Minibinder variants against the GTPase Der

The target was an EngA-type G domain of Der, a bacterial GTPase involved in ribosome assembly, from Nitratiruptor sp. The site lay in the C-terminal part of the domain, where helices, strand residues and loops formed a hydrophobic patch beside a cluster of positive charges.

Target sequence: INVAILGRVNVGKSSLLNALLKEERSIVSDVAGTTIDTIDESTIYNDKVITFIDTAGIRRRGKIVGIEKYALNRTQKMLERADVALLVLDASEGITEQDERIAGYIDKYKLACIIVLNKWDIAKKSYEEAVKEVRDRFKFLSFAPIITLSAKTRKRVDRLYDLILKVYKNYS

Starting minibinder, 67 residues: METPAERQRREDRAENLERLRVLRSQKRELIRLYRETGSPAERRLLAIQILLAAFEIREVLRELAEQ

Predicted complex (target, then binder):
Amino acid sequence: INVAILGRVNVGKSSLLNALLKEERSIVSDVAGTTIDTIDESTIYNDKVITFIDTAGIRRRGKIVGIEKYALNRTQKMLERADVALLVLDASEGITEQDERIAGYIDKYKLACIIVLNKWDIAKKSYEEAVKEVRDRFKFLSFAPIITLSAKTRKRVDRLYDLILKVYKNYS
Amino acid sequence: METPAERQRREDRAENLERLRVLRSQKRELIRLYRETGSPAERRLLAIQILLAAFEIREVLRELAEQ
């Protein structure tokens, strides 16, 4: 199962990736696809191989100024390989135009999608308010389940694996 | 006086009850739409969404049972 982790800078993509990999003990790094600049990391969960696409890009993306065009190209390459897309949002902030652009690429590729409200530990909104905001802004992703979690505290990070498997099974 | 740990458990439980209410409301709306659609393709997609909502409800109930 190929999983793409997507989101604007500072939503916590790297922290989420690291938390997901720390929950599993069997991690294999590999050079992905046909390009040398991408590295995938795979783990085994419930006898399924789950591969996170372009983990090096995820860890570096927040540090390069003026990379919107470059980040777009990497996003498209990730989406071409993905079975499930994680749209990571910062629950402590509002949804931005950048978030909407990234969500639009997920829709274009017709991928199974999970909307991840990260940083839930510091969010100042109720669950209902957060869900309403997401559903109002991303009407074209109404099929995608929404999970609230915190990569920092690991709240519900383990549950994300179960949701990935469920979504893959039902949309594959 | 409530300890910090006791306060955290109370707040987590209150949130989970809210999640349950919202998810049950969402599932009811999906079932309504499922019954109203004449399109087999739309019916299949709604069925998947109902199953995912049911899965999420079971997970919230498990969290509540552990609290």

All structures and binding outcomes described here came from computational prediction, and none was measured.

The starting binder met the site with two helices. On the first, D12 and E15 formed salt bridges with target K155, E15 also engaged target W120 and R156, and R19 and V22 rested against target Y127. On the second, I48, L52 and F55 covered the surface around target P145, L163, V167 and Y171, while E59 and E63 paired with target R159 and R156, respectively. Every replacement below was in the binder, and each mutant was made from, and compared with, the best design so far.

Mutant 1. We began with R21H+E59W+E66R. R21 had formed a salt bridge with target E128 and E59 another with target R159, which E66 only grazed. Predicted binding was greatly reduced. H21 made no lasting contact, W59 lay against target R156 and R159, and R66 brought positive charge near R159. Binder E63 also lost its salt bridge. Added bulk and charge repulsion beside the target's arginines may both have contributed.

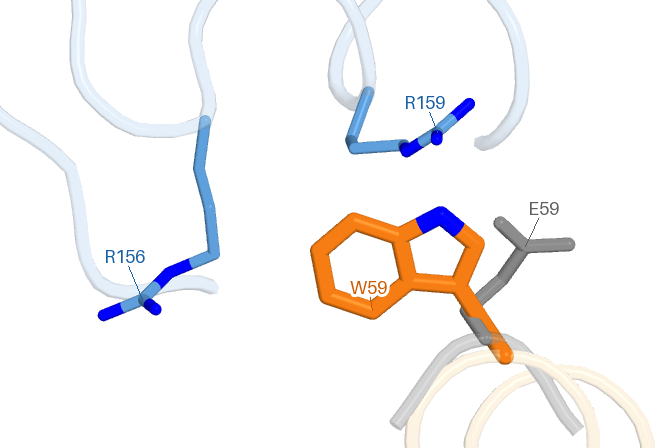
E59W beside target R156 and R159, with the old side chain gray, the new one orange and target residues blue. Here and below, any dashes link polar atoms that lie close in one sampled model; a bond that most other predictions lack is treated as absent in the text.

Mutant 2. In E15W+R21H+E56W, the original E15 had engaged target W120, K155 and R156, R21 had paired with target E128, and E56 had skimmed target P145 and I146. The combination was computed to be strongly unfavorable. The binder could not be placed reliably, so its contacts offered no explanation, although trading a well-connected acid at position 15 for a large ring was a plausible cause.

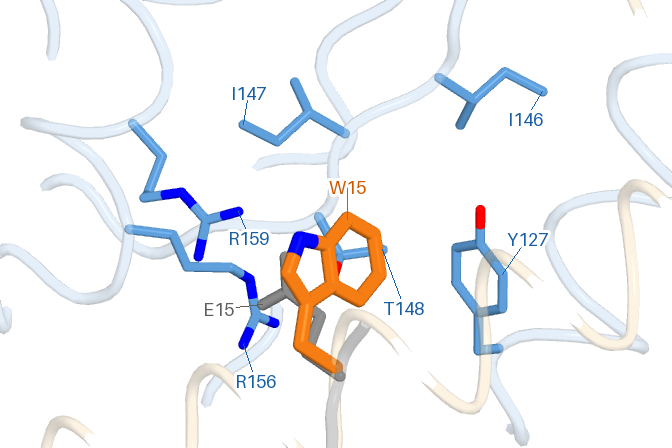
E15W with target Y127, I146, I147, T148, R156 and R159, the old binder overlaid on the new pose.

Mutant 3. Next came D12Q+N16Q+E59D. D12 and E59 had made salt bridges with target K155 and R159, respectively, while N16 had lightly touched target R156. This mutant came out far behind in the prediction. Its position on the target was uncertain, and the effects of the three chemically modest replacements could not be separated.

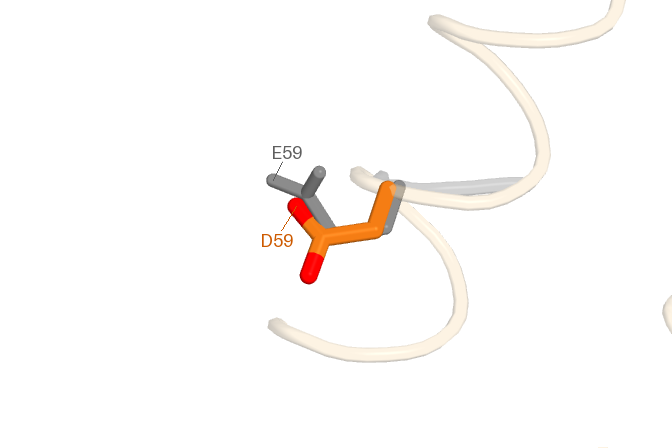
E59D, with the old binder overlaid on the new pose.

Mutant 4. R19Y changed a single arginine, which had lain against target Y127 and R156 despite sharing the latter's charge. Predicted affinity was much lower. No dependable binding arrangement emerged. Removing a like charge was evidently not enough, and perhaps a rigid ring fitted poorly where a flexible chain had been.

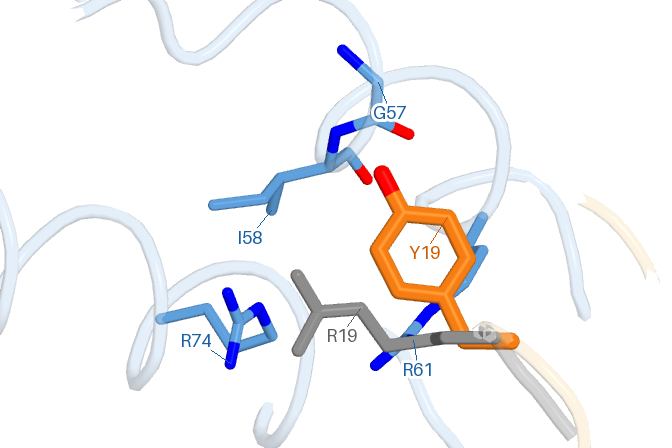
R19Y with target G57, I58, R61 and R74, the old binder overlaid on the new pose.

Mutant 5. E15D+R19Y+E56M shortened the acid facing target W120, K155 and R156, replaced the arginine on target Y127, and put methionine where E56 had brushed target P145 and I146. The set was predicted to be severely damaging. The modelled complex was too uncertain to interpret, but R19Y had done similar harm alone and could have accounted for the result.

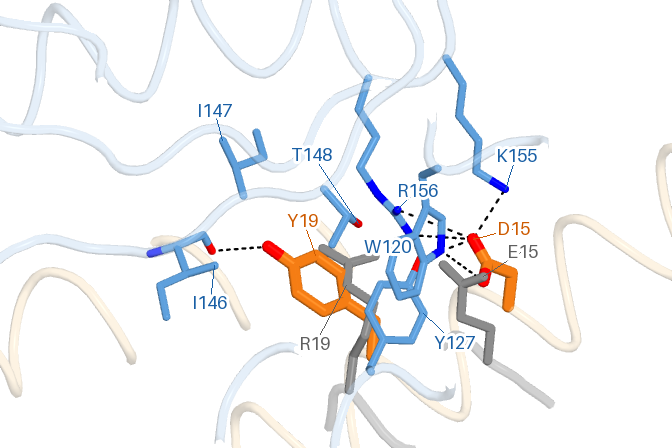
E15D and R19Y with target W120, Y127, I146, I147, T148, K155 and R156.

Mutant 6. N16Q added one methylene group to an amide that had only just reached target R156. Predicted binding was sharply reduced. With no trustworthy placement of the binder, the contacts did not explain why. The position may have had little room for a longer side chain, and this replacement could also have been enough to explain mutant 3.

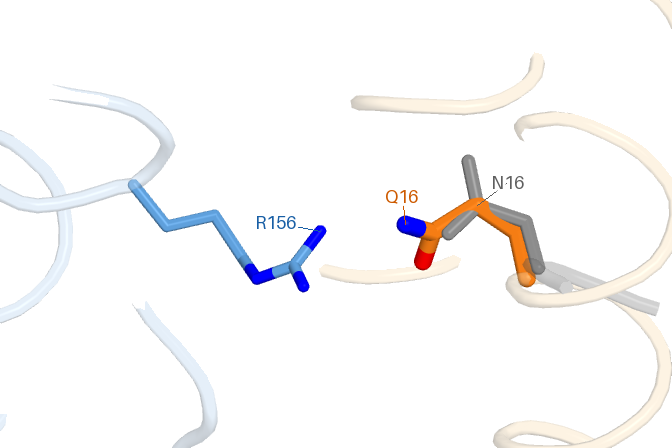
N16Q beside target R156.

Mutant 7. E15D+E18D+R19Q shortened three side chains on the first helix. E15 had engaged target W120, K155 and R156, E18 had hydrogen-bonded to target S126 and the adjoining backbone, and R19 had leaned on target Y127 and R156. Predicted binding was essentially unchanged, and the starting design was retained. D15 preserved its partners, whereas D18 lost its hydrogen bonds. Q19 stayed on Y127 and hydrogen-bonded to target T148 and R156, so gains and losses may have balanced.

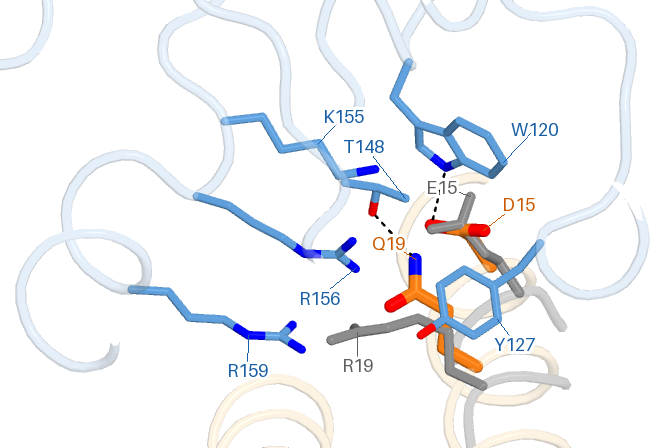
E15D and R19Q with target W120, Y127, T148, K155, R156 and R159.

Mutant 8. With E15R+L52Y+F55K, both helices changed. E15 had paired with target K155 and R156, L52 had nestled among target P145, K166, V167 and Y171, and F55 had covered target D162, L163 and K166. The mutant was computed to be highly unfavorable. Its new contacts could not be assigned with confidence. Positive charges facing basic residues, and a larger ring in the hydrophobic patch, were all possible causes.

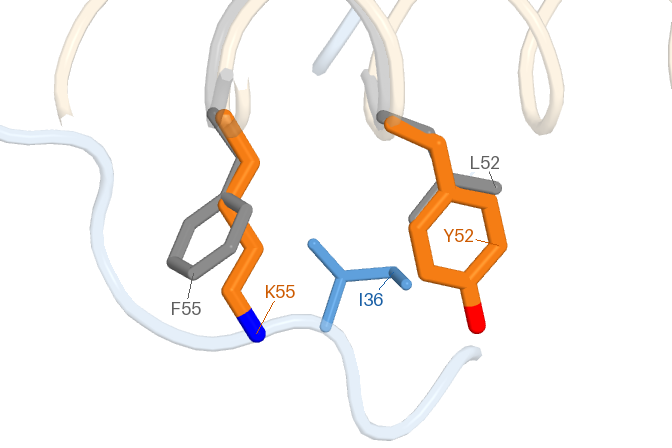
L52Y and F55K with target I36, the old binder overlaid on the new pose.

Mutant 9. In E11R+R19Q+E66R, E11 had lacked a stable partner, R19 had rested on target Y127 and R156, and E66 had grazed target R159. Predicted affinity was lower. Q19 kept the Y127 contact and hydrogen-bonded to target T148 and R159, while neither new arginine engaged the target steadily. Since R19Q had been tolerated in mutant 7, the likelier cause was turning two acids into bases on a binder facing a positive site.

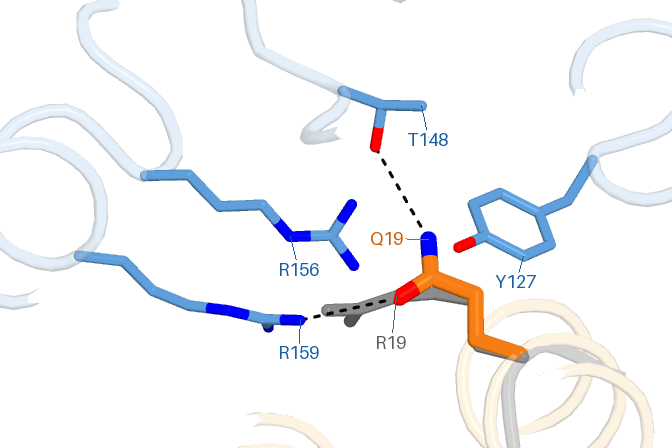
R19Q with target Y127, T148, R156 and R159.

Mutant 10. E15D+Q26E+L52I altered the acid facing target W120, K155 and R156, a glutamine just touching target V131, and the leucine in the hydrophobic patch. It came out ahead in the prediction, and all three replacements were carried forward. E26 formed a salt bridge with target R135 and lay against target F143. D15 kept W120 and R156 but released K155, and I52 retained target P145, V167 and Y171. The new charge pair was an appealing explanation, although no mutant isolated it.

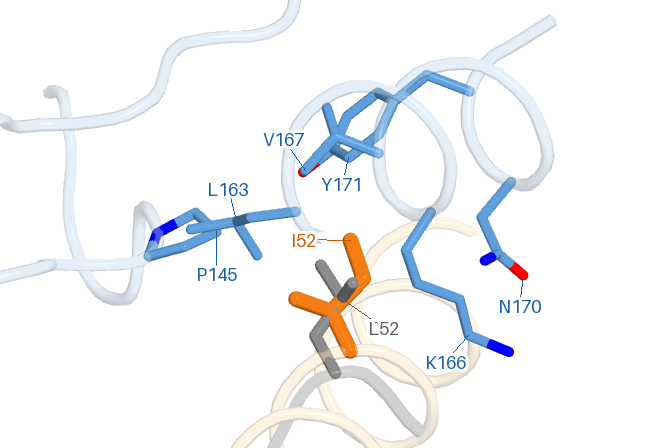
L52I among target P145, L163, K166, V167, N170 and Y171.

Mutant 11. E18S+E56Q+E59Q removed three negative charges. E18 had made hydrogen bonds around target S126 but sat near target E128, E56 had rested on target P145, and E59 had paired with target R159 while close to target D162. Predicted binding was improved, making this the best design so far. S18 and Q59 made only marginal contact, while Q56 hydrogen-bonded to the backbone of target I146 and touched target L163. Relief of repulsion between acids may have helped, as may an amide able to donate a hydrogen bond.

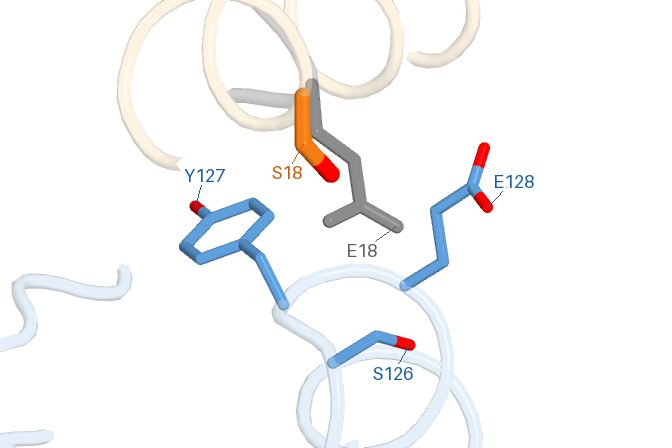
E18S beside target S126, Y127 and E128.

Mutant 12. We then came to S18R+R19N+E26Q. S18 had skimmed target Y127 and E128, R19 had lain on target Y127 and R156, and E26 had engaged target R135 and F143. Together these were predicted to be very damaging. R18 found little to touch, N19 hydrogen-bonded to Y127 but no longer lay against R156, and Q26 kept F143 while exchanging the salt bridge for a hydrogen bond. Losing that charge pair may have mattered, but the other replacements could not be excluded.

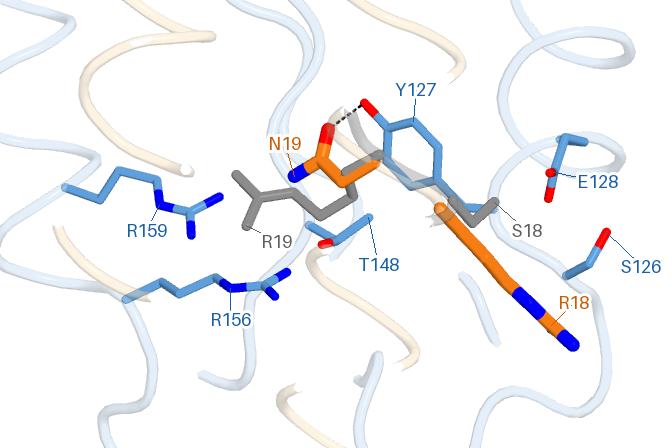
R19N and S18R with target S126, Y127, E128, T148, R156 and R159.

Mutant 13. R21Y put an aromatic ring in place of the arginine paired with target E128. The replacement was predicted to be tolerated, with no clear gain, and was not kept. Y21 only brushed E128, and binder Q49 gained a hydrogen bond to the backbone of target S142. The salt bridge seemed to contribute little, as is common for charge pairs exposed to water.

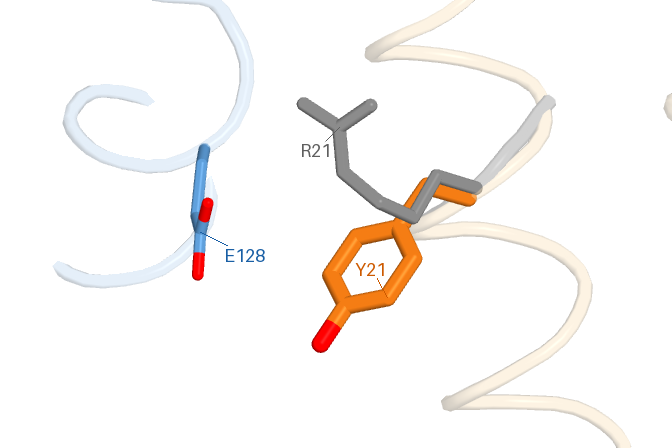
R21Y beside target E128.

Mutant 14. R21N replaced the same partner of target E128 with a small amide. Predicted affinity stayed about level, so R21 remained. N21 had no persistent contact, while binder S18 hydrogen-bonded to E128 and binder Q59 to the backbone of target R159. Similar results from two very different side chains suggested a permissive position.

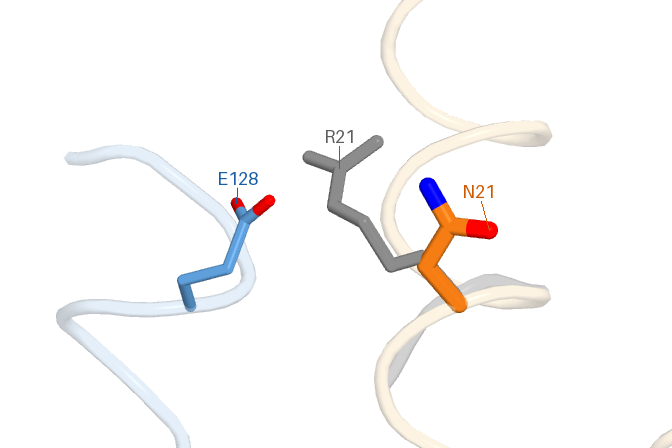
R21N beside target E128.

Mutant 15. S18V+R19Q+Q67N changed the serine near target Y127 and E128, the arginine on target Y127 and R156, and a terminal residue with no regular partner. The mutant came out about even in the prediction and was set aside. V18 remained peripheral and N67 stayed free. Q19 kept Y127 and hydrogen-bonded to target T148 and R159, but binder E66 lost a salt bridge with R159, possibly offsetting any benefit.

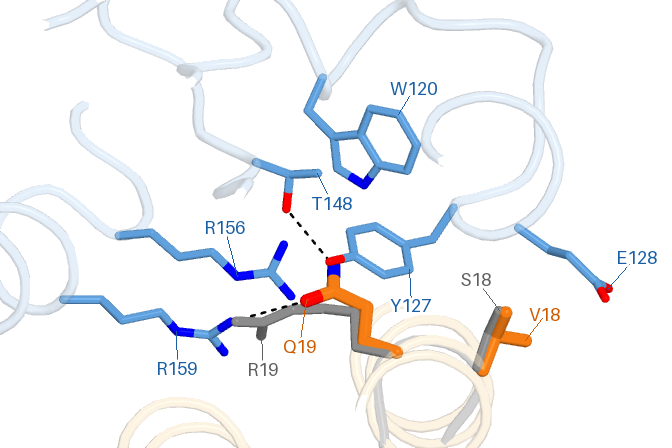
R19Q and S18V with target W120, Y127, E128, T148, R156 and R159.

Mutant 16. S18E+R19Q+Q56M revisited the two residues beside target Y127 and replaced the glutamine that had contacted target I146 and L163. Predicted binding was little changed, and none of the replacements was adopted. E18 regained its hydrogen bonds along with its closeness to target E128, and Q19 hydrogen-bonded to target T148. M56 lay against target P145 and L163 without the backbone bond, while binder E26 and L30 lost contact with target F143. These exchanges appeared to cancel.

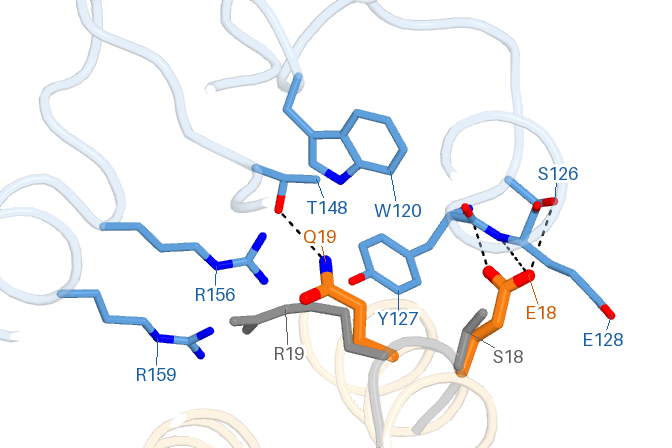
R19Q and S18E with target W120, S126, Y127, E128, T148, R156 and R159.

Mutant 17. In E29Y+L45T+E66F, E29 had rested on target F143, L45 had touched target Y171, and E66 had paired with target R159. This combination was computed to be unfavorable. Y29 still met F143, but T45 scarcely reached Y171 and F66 had no settled partner. The likely cost was giving up a hydrophobic contact and a salt bridge without gaining a new partner.

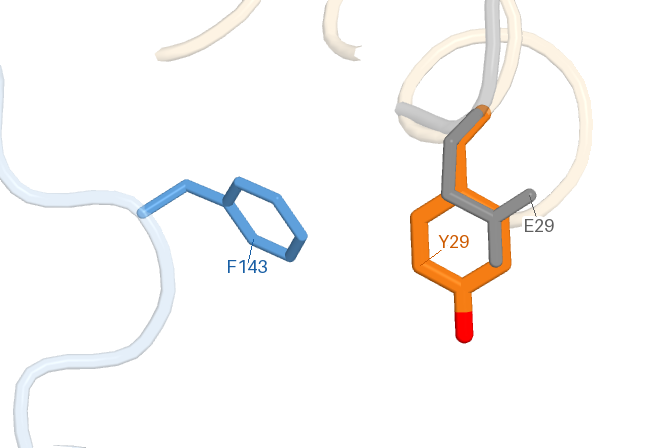
E29Y beside target F143.

Mutant 18. R62E reversed the charge of an arginine that had sat close to target R159. It was predicted to be slightly advantageous and was kept. E62 formed a salt bridge with R159, and binder Q59 now lay against that residue and hydrogen-bonded to its backbone. The small gain belonged to this one replacement, probably because it turned repulsion into attraction.

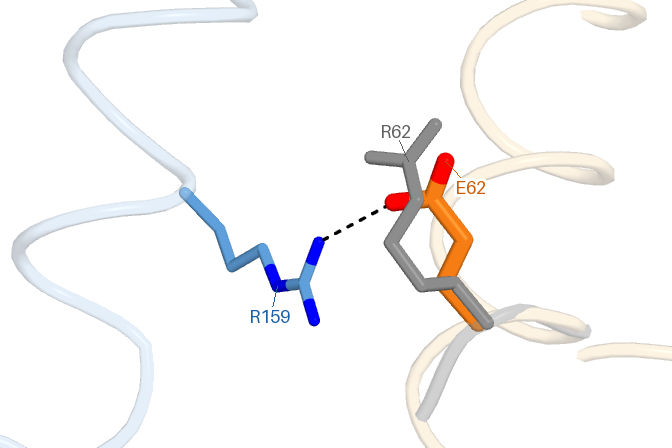
R62E beside target R159.

The best design overall was mutant 18, which carried E15D+E18S+Q26E+L52I+E56Q+E59Q+R62E. It came out far ahead of the starting design in the prediction, and its interface was modelled with confidence.

Final sequence: METPAERQRREDRADNLSRLRVLRSEKRELIRLYRETGSPAERRLLAIQILIAAFQIRQVLEELAEQ

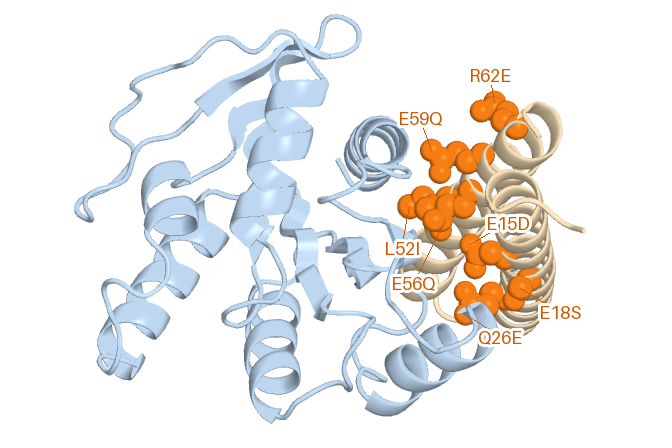
The whole final complex, with the target pale blue, the binder pale orange and side chains that differ from the start as orange spheres.

So what did this target want from a binder? The predictions favored a hydrophobic center, with binder V22 on target Y127 and V131, binder L30 on target F143, and binder L45, I48 and I52 around target Y171. I52 also covered target P145 and V167, and binder F55 laid its ring against target L163 and K166.

Around that center, they favored acids facing the target's bases: binder D12 with target K155, D15 and E63 with target R156, E26 with target R135, and E62 and E66 with target R159. Neutral polar side chains suited binder positions 18 and 59, near the target's own acids, and glutamine at 56 reached the target's backbone, although these three were favored as a group. Binder position 16 preferred asparagine to glutamine, position 19 accepted arginine or glutamine, and position 21 was permissive.

The clearest things to avoid were N16Q and R19Y, each predicted to be very damaging alone. Less certainly, because the evidence came from combined replacements, the predictions disfavored tryptophan or arginine at binder position 15, added positive charge near the target's basic cluster, loss of the acids at 26 and 66, and more polar side chains in the hydrophobic center.